# Fitting a nanobody to an HSR domain-containing protein

The site on this eutherian HSR domain-containing protein posed a mixed chemical problem. Its helices presented leucines and phenylalanines among charged and polar side chains, beside a strand with backbone groups available for hydrogen bonding. A binder had to cover the nonpolar surface without leaving buried polar groups unpaired.

Target sequence: MFSIGQNKKISHEALLNHFKENKVEIANAITKPFPFLESLRDRSFITEDIYNKSQEAHRNLIPVEKVAYDVLCCLEKTFDRSLLQVLFSRVHLKEYPALIHSDKKLAPHKESRSHKNPPSTEARPACGRARQ

Starting nanobody: QVQLVESGGGLVQAGGSLRLSCAASGFSDDLIQSGWYRQAPGKEREFVAAISVDDGDTYYADSVKGRFTISRDNAKNTVYLQMNSLKPEDTAVYYCAVYALDLTRGFYVYIYWGQGTQVTVSS

Modelled complex:
Amino acid sequence: MFSIGQNKKISHEALLNHFKENKVEIANAITKPFPFLESLRDRSFITEDIYNKSQEAHRNLIPVEKVAYDVLCCLEKTFDRSLLQVLFSRVHLKEYPALIHSDKKLAPHKESRSHKNPPSTEARPACGRARQ
Amino acid sequence: QVQLVESGGGLVQAGGSLRLSCAASGFSDDLIQSGWYRQAPGKEREFVAAISVDDGDTYYADSVKGRFTISRDNAKNTVYLQMNSLKPEDTAVYYCAVYALDLTRGFYVYIYWGQGTQVTVSS
Repeated sequence: MFSIGQNKKISHEALLNHFKENKVEIANAITKPFPFLESLRDRSFITEDIYNKSQEAHRNLIPVEKVAYDVLCCLEKTFDRSLLQVLFSRVHLKEYPALIHSDKKLAPHKESRSHKNPPSTEARPACGRARQ
Repeated sequence: QVQLVESGGGLVQAGGSLRLSCAASGFSDDLIQSGWYRQAPGKEREFVAAISVDDGDTYYADSVKGRFTISRDNAKNTVYLQMNSLKPEDTAVYYCAVYALDLTRGFYVYIYWGQGTQVTVSS
């Protein structure tokens, strides 16, 4: 991506579209509920109800990545650029280093492993019930 | 094409002050956070201070709270670290760090580092 138009700013619409398209990839980086759920609740990106339901899902053995995916679906509905400060906070990047640019995206000149686990297609409109 | 240029380091006596600057160029408005880390000889690089670009929230390591102040001039893409009441223990190479959004290959952040500026605090 090379900047002929470097004074072009990423619009809210474009940023939201990138977020929407990459929710699975973001969720796969979220390997533990803490600090993801707490940071979002503490900064009012998710409600206490969503926080409690997410913790309960994890206690009921729903994989954390799927819990995170459902939370990201909620965040999409009220998406604002300020989410980036929490998602990519220092605490999150320490705990979830896969959020930092890595060879995974460059994929695999030696790759080998394009694991196609066509994963998760269980769309989750669970967020439609939460108050933003 | 992205460059981070630190300046403002030097030798100062304990109790003195220095102001570090980090000028960033080649970035768009996709910056998430700017900050400072430091590395003393024989030690790992450690966090000093950070400022979030969108909301201006600041964060400090416990060892520098109350003595150091981070600030940012958005128009110049420059972040500053005002260091007051300096102690010999603050002696280190100070590195500017900038976290920038990367959407070209998904939804990630890159971390860019400066080359460092030496701060030496003599007793």

Every structure and effect described here was computed, not measured. Residues are numbered sequentially along each chain, not by an antibody scheme. Each round made replacements in the best design so far, called the reference.

## CDR2 and the CDR3 loop

In round 1, the outcome of Y59P/G106P was a large predicted loss of binding. Binder Tyr59 had made no steady contact, and Gly106 had only grazed target His18, Asn22 and Glu25. The variant could not be placed reliably and was dropped. Proline restricts the backbone, so either replacement may have distorted its loop.

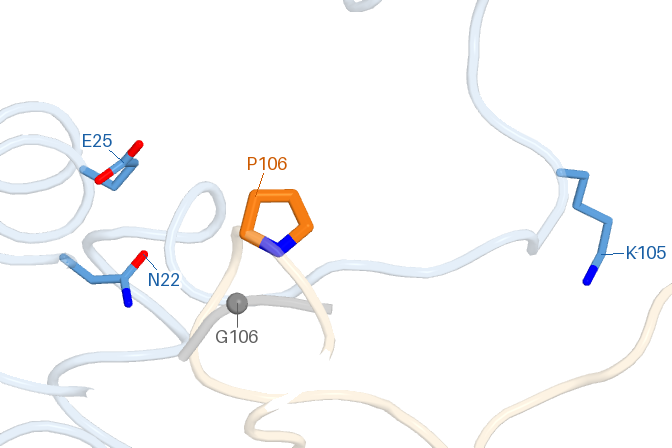
G106P with target Asn22, Glu25 and Lys105, showing the old side chain in gray, the new one in orange and target residues in blue. Throughout, dashed lines are the polar contacts of just the one model drawn; some don't hold up in repeat predictions, and the text doesn't count them.

Round 2 tested A50L, which improved predicted affinity. Binder Ala50 in CDR2 had lacked a steady partner, whereas leucine lay against target Arg90 in a shifted pose. The longer side chain probably reached the nonpolar part of the arginine. This design became the reference.

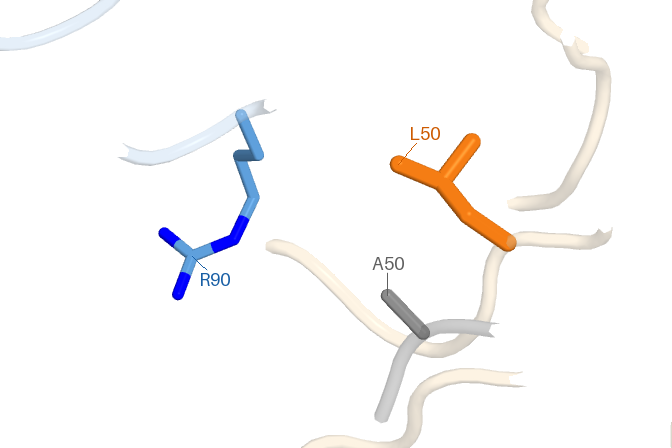
A50L with target Arg90.

In this binder, S52A/D102T (round 3) did not appreciably alter predicted binding. Binder Ser52 had hydrogen-bonded to target Gln85, while binder Asp102 had touched target His101 and formed a salt bridge with Lys104. Neither replacement kept a steady contact. The pose moved, bringing framework Glu44 against target Lys105 and Ala107, which may have offset the losses. The reference stayed unchanged.

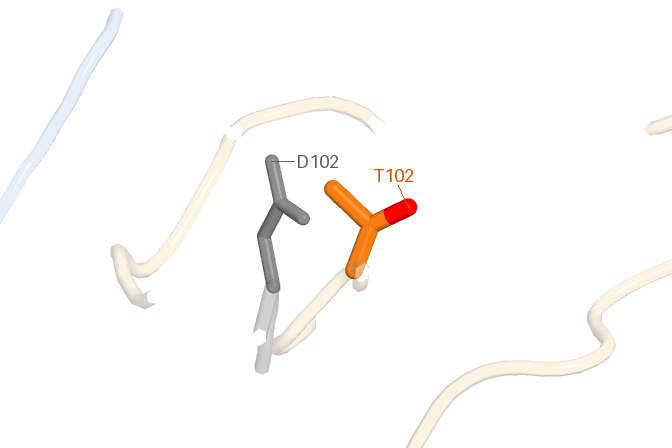
D102T, with the old binder laid onto the new pose and no target residue near enough to draw.

## The nonpolar helical face

The thing to know about Y99R/F107Y (round 4) is that it greatly weakened the modelled interaction. Binder Phe107 had nestled among target Leu15, His18, Phe19, Asn22, Ile26, Leu84, Leu87 and Phe88. Tyrosine kept most of these neighbours and hydrogen-bonded to the target Leu15 backbone, but burying a hydroxyl there may have been costly. Binder position 99 also traded an aromatic contact with target Leu93 for a charged side chain against Ile100. Either change could have been responsible, and neither was kept.

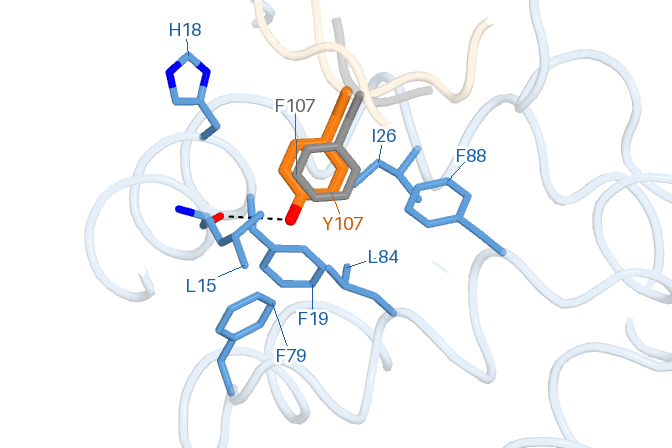
F107Y with target Leu15, His18, Phe19, Ile26, Phe79, Leu84 and Phe88.

Against the reference, I32L/L103T (round 5) won on predicted binding. Binder Ile32 had touched target Phe88 and made a backbone hydrogen bond to Gln85. Leucine lacked that bond but reached both Leu84 and Phe88. Binder Thr103 kept the contact with target His18. As the pose adjusted, binder Asp30 and Leu101 also met target Leu84, and binder Gln33 met target Arg90. Fuller coverage of the nonpolar face may explain the gain, and both replacements were carried forward.

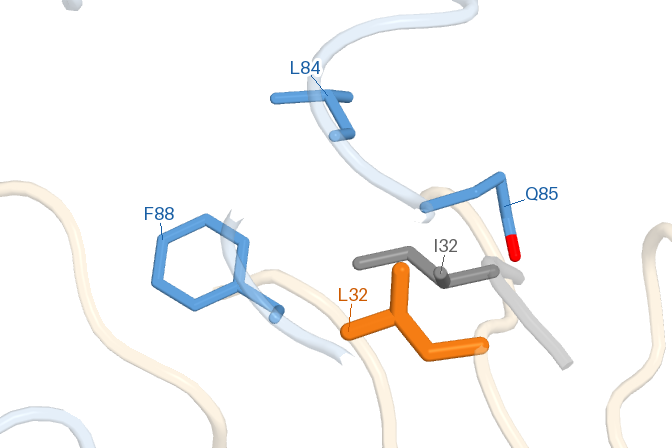
I32L with target Leu84, Gln85 and Phe88.

## The strand edge

In round 6, the outcome of V109P was a large loss of computed binding. Binder Val109 had rested against target Phe88, Leu93 and Ile100 while pairing its backbone with those of Leu99 and His101. Proline kept nonpolar contacts and the His101 bond but lost the Leu99 bond, consistent with its lack of an amide hydrogen. Binder Asp30 and Leu32 also slipped off target Leu84. Valine was retained.

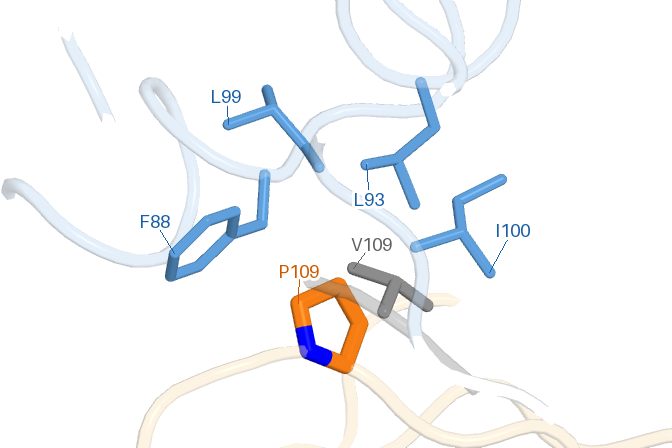
V109P with target Phe88, Leu93, Leu99 and Ile100.

Round 7 tested R105T/Y108S, which weakened predicted affinity. Binder Tyr108 had hydrogen-bonded to target Glu25 and covered Leu99 and His101, two residues that serine scarcely reached. Binder Arg105 had only a glancing contact with target His101 to lose. The missing ring therefore seemed the likelier cause, although the replacements were not separated. Both were discarded.

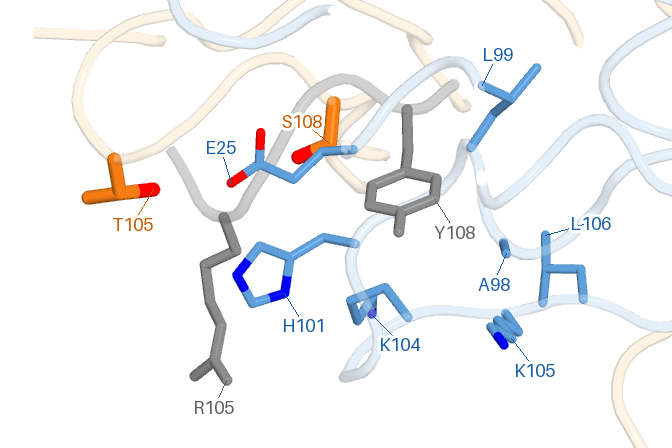
R105T/Y108S with target Glu25, Ala98, Leu99, His101, Lys104, Lys105 and Leu106.

In this binder, V109R (round 8) sharply reduced predicted binding and was rejected. No dependable pose emerged. A long, charged side chain probably could not fit where valine had sat among target Phe88, Leu93 and Ile100.

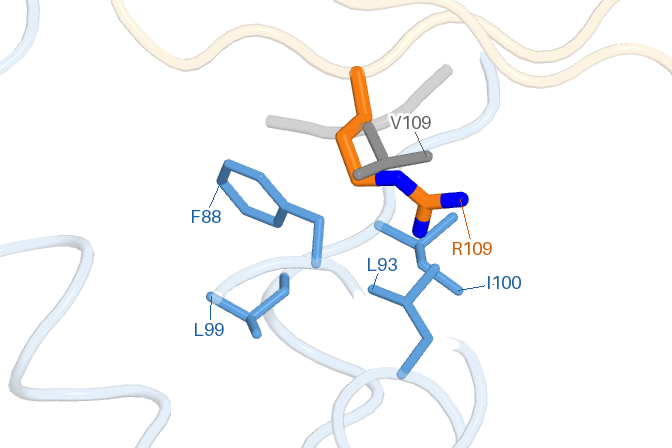
V109R laid onto the earlier design's pose, with target Phe88, Leu93, Leu99 and Ile100.

The thing to know about D30E/V109P (round 9) is that it left the modelled interaction much weaker. Binder Glu30 preserved the aspartate's salt bridge to target Arg81 and added a hydrogen bond to Gln85, but left Leu84. Binder Pro109 again lacked the backbone bond to target Leu99. Since proline alone had caused a large loss, the effect of glutamate remained unclear. The reference was kept.

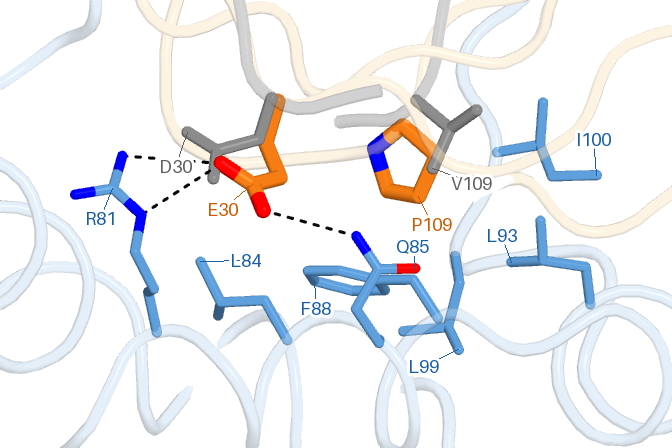
D30E/V109P with target Arg81, Leu84, Gln85, Phe88, Leu93, Leu99 and Ile100.

## Around target His18 and Leu84

Against the reference, T103L/I111L (round 10) lost heavily on predicted binding and was dropped. Restoring binder Leu103 added a contact with target Ile10 alongside His18. Binder Leu111, however, only brushed target Ile100, where isoleucine had been seated, and binder Asp30 and Leu101 moved off target Leu84. These losses may have outweighed the added contact, though neither replacement could be blamed alone.

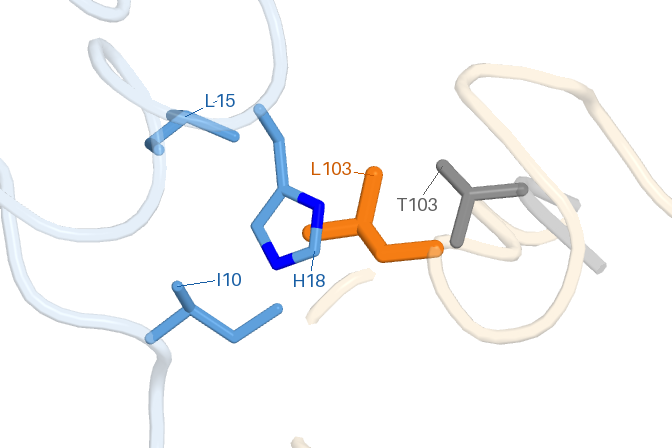
T103L with target Ile10, Leu15 and His18.

In round 11, the outcome of D30G/R105L was a loss of predicted binding. Glycine removed binder Asp30's salt bridge to target Arg81 and its contact with Leu84, which binder Leu32 and Leu101 also left. Binder Leu105 settled against target His101, and binder Asp29 took over the salt bridge. These gains apparently did not make up for uncovering Leu84, and the pair was set aside.

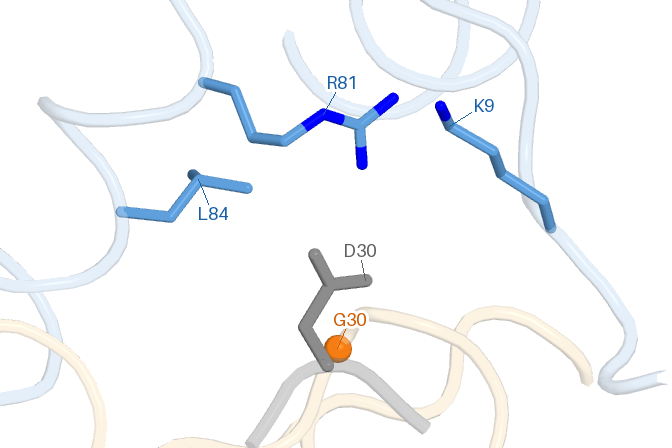
D30G with target Lys9, Arg81 and Leu84.

Round 12 tested L32D/Y59L, which greatly weakened predicted affinity. Binder Leu32 had covered target Leu84 and Phe88, whereas aspartate only skimmed Phe88 and Leu93. Binder Tyr59 had by now been lying against target Arg90, and leucine found no steady partner. A charge beside nonpolar surface and the loss of a ring were both plausible causes. Neither replacement was kept.

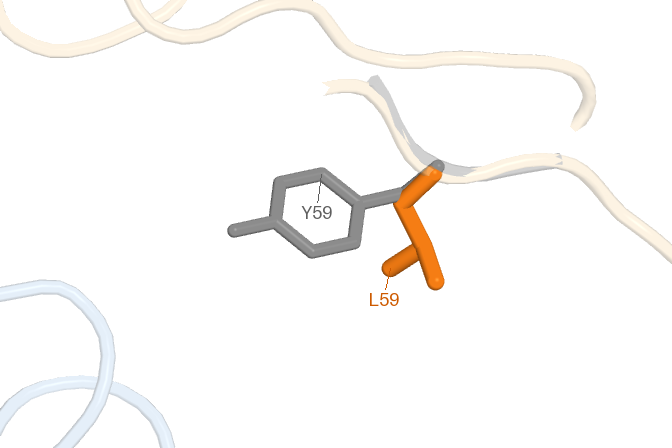
Y59L, with the old binder laid onto the new pose and no target residue near enough to draw.

## CDR2 and CDR3 along the target strands

In this binder, Y59F/Y108F (round 13) boosted predicted binding. Both replacements removed a hydroxyl and preserved the ring. Binder Phe59 kept target Arg90 and added Arg113, while binder Phe108 gave up the hydrogen bond to target Glu25 but still covered Leu99 and His101. Framework Tyr37 and Arg45 gained contacts with target Leu106, and framework Phe47 with target His109. The rings thus appeared to matter more than the hydroxyls, and the pair entered the reference together.

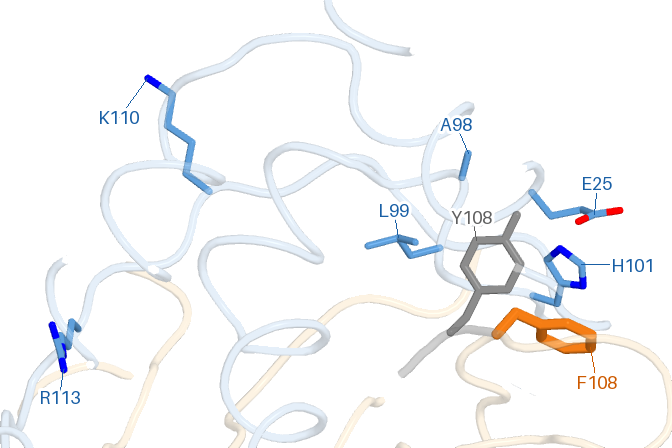
Y108F with target Glu25, Ala98, Leu99, His101, Lys110 and Arg113.

The thing to know about F27M/D57N (round 14) is that it severely weakened the modelled interaction. Binder Asp57 had formed a salt bridge with target Arg113, touched Lys116 and hydrogen-bonded to the Asn117 backbone. Neutral asparagine held none of these. Binder Phe27 had only faint contacts with target Asn7 and Lys8, which methionine lost. The missing charge was the more evident explanation, but CDR1 contacts also rearranged, so F27M may have contributed. The variant was discarded.

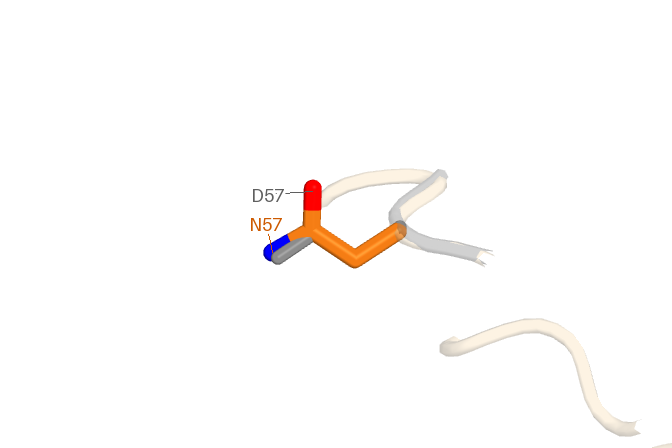
D57N, with the old binder laid onto the new pose and no target residue near enough to draw.

Against the reference, G106L/F108N (round 15) lost by a wide margin on predicted binding and was dropped. Binder Leu106 merely grazed target Asn22, as glycine had. Binder Asn108 kept target His101 but lost Leu99, and neighbouring binder Phe107 lost target Leu15. Removing the ring probably hurt, though replacing a flexible glycine may also have strained the loop.

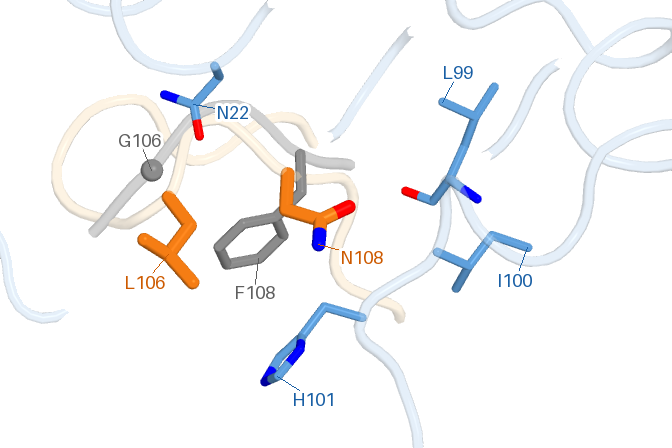
G106L/F108N with target Asn22, Leu99, Ile100 and His101.

In round 16, the outcome of L101I/V109R was a large predicted loss of binding, with no reliable placement on the target. Binder Leu101 had covered target Leu84 and Phe88, and binder Val109 had paired with the strand edge. Arginine at 109 had been similarly disruptive alone, so little could be learned about isoleucine at 101. The reference stood.

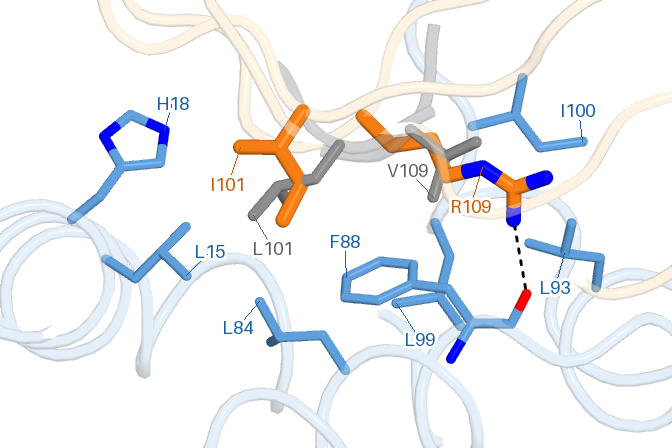
L101I/V109R with target Leu15, His18, Leu84, Phe88, Leu93, Leu99 and Ile100.

## The whole interface

The best design came from round 13 and carried I32L/A50L/Y59F/L103T/Y108F. Its predicted binding was far better than that of the starting nanobody, and its interface was modelled with confidence.

Final sequence: QVQLVESGGGLVQAGGSLRLSCAASGFSDDLLQSGWYRQAPGKEREFVALISVDDGDTFYADSVKGRFTISRDNAKNTVYLQMNSLKPEDTAVYYCAVYALDTTRGFFVYIYWGQGTQVTVSS

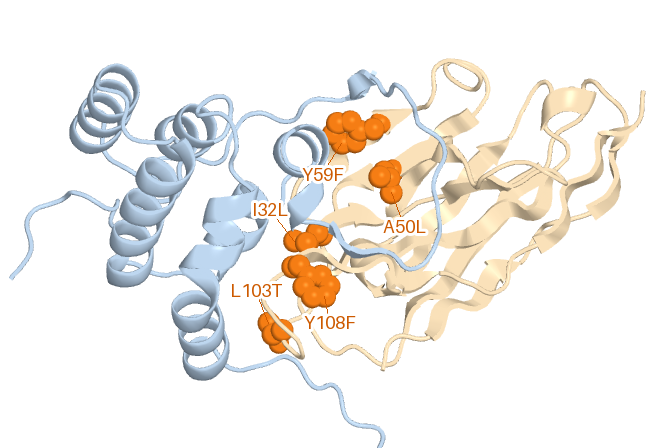
The whole final complex, with the target in pale blue, the binder in pale orange and side chains that differ from the start as orange spheres.

The predictions favored a nonpolar core on the binder: Phe107 among the target helices, Leu32 and Leu101 over target Phe88, and Ile111 against target Ile100. Binder position 109 suited a compact nonpolar side chain with a backbone free to pair with target Leu99 and His101. Position 108 suited an aromatic ring over those same residues.

Around that core, they favored binder Leu50 and Phe59 against target Arg90, binder Thr103 beside target His18, and acidic side chains at binder positions 30 and 57 facing target Arg81 and Arg113. Of the gains, only that of A50L was isolated.

The clearest things to avoid were proline and arginine at binder position 109. Paired replacements also argued, less directly, against prolines at 59 and 106, charges at 32 and 99, a hydroxyl at 107 and small polar side chains at 108.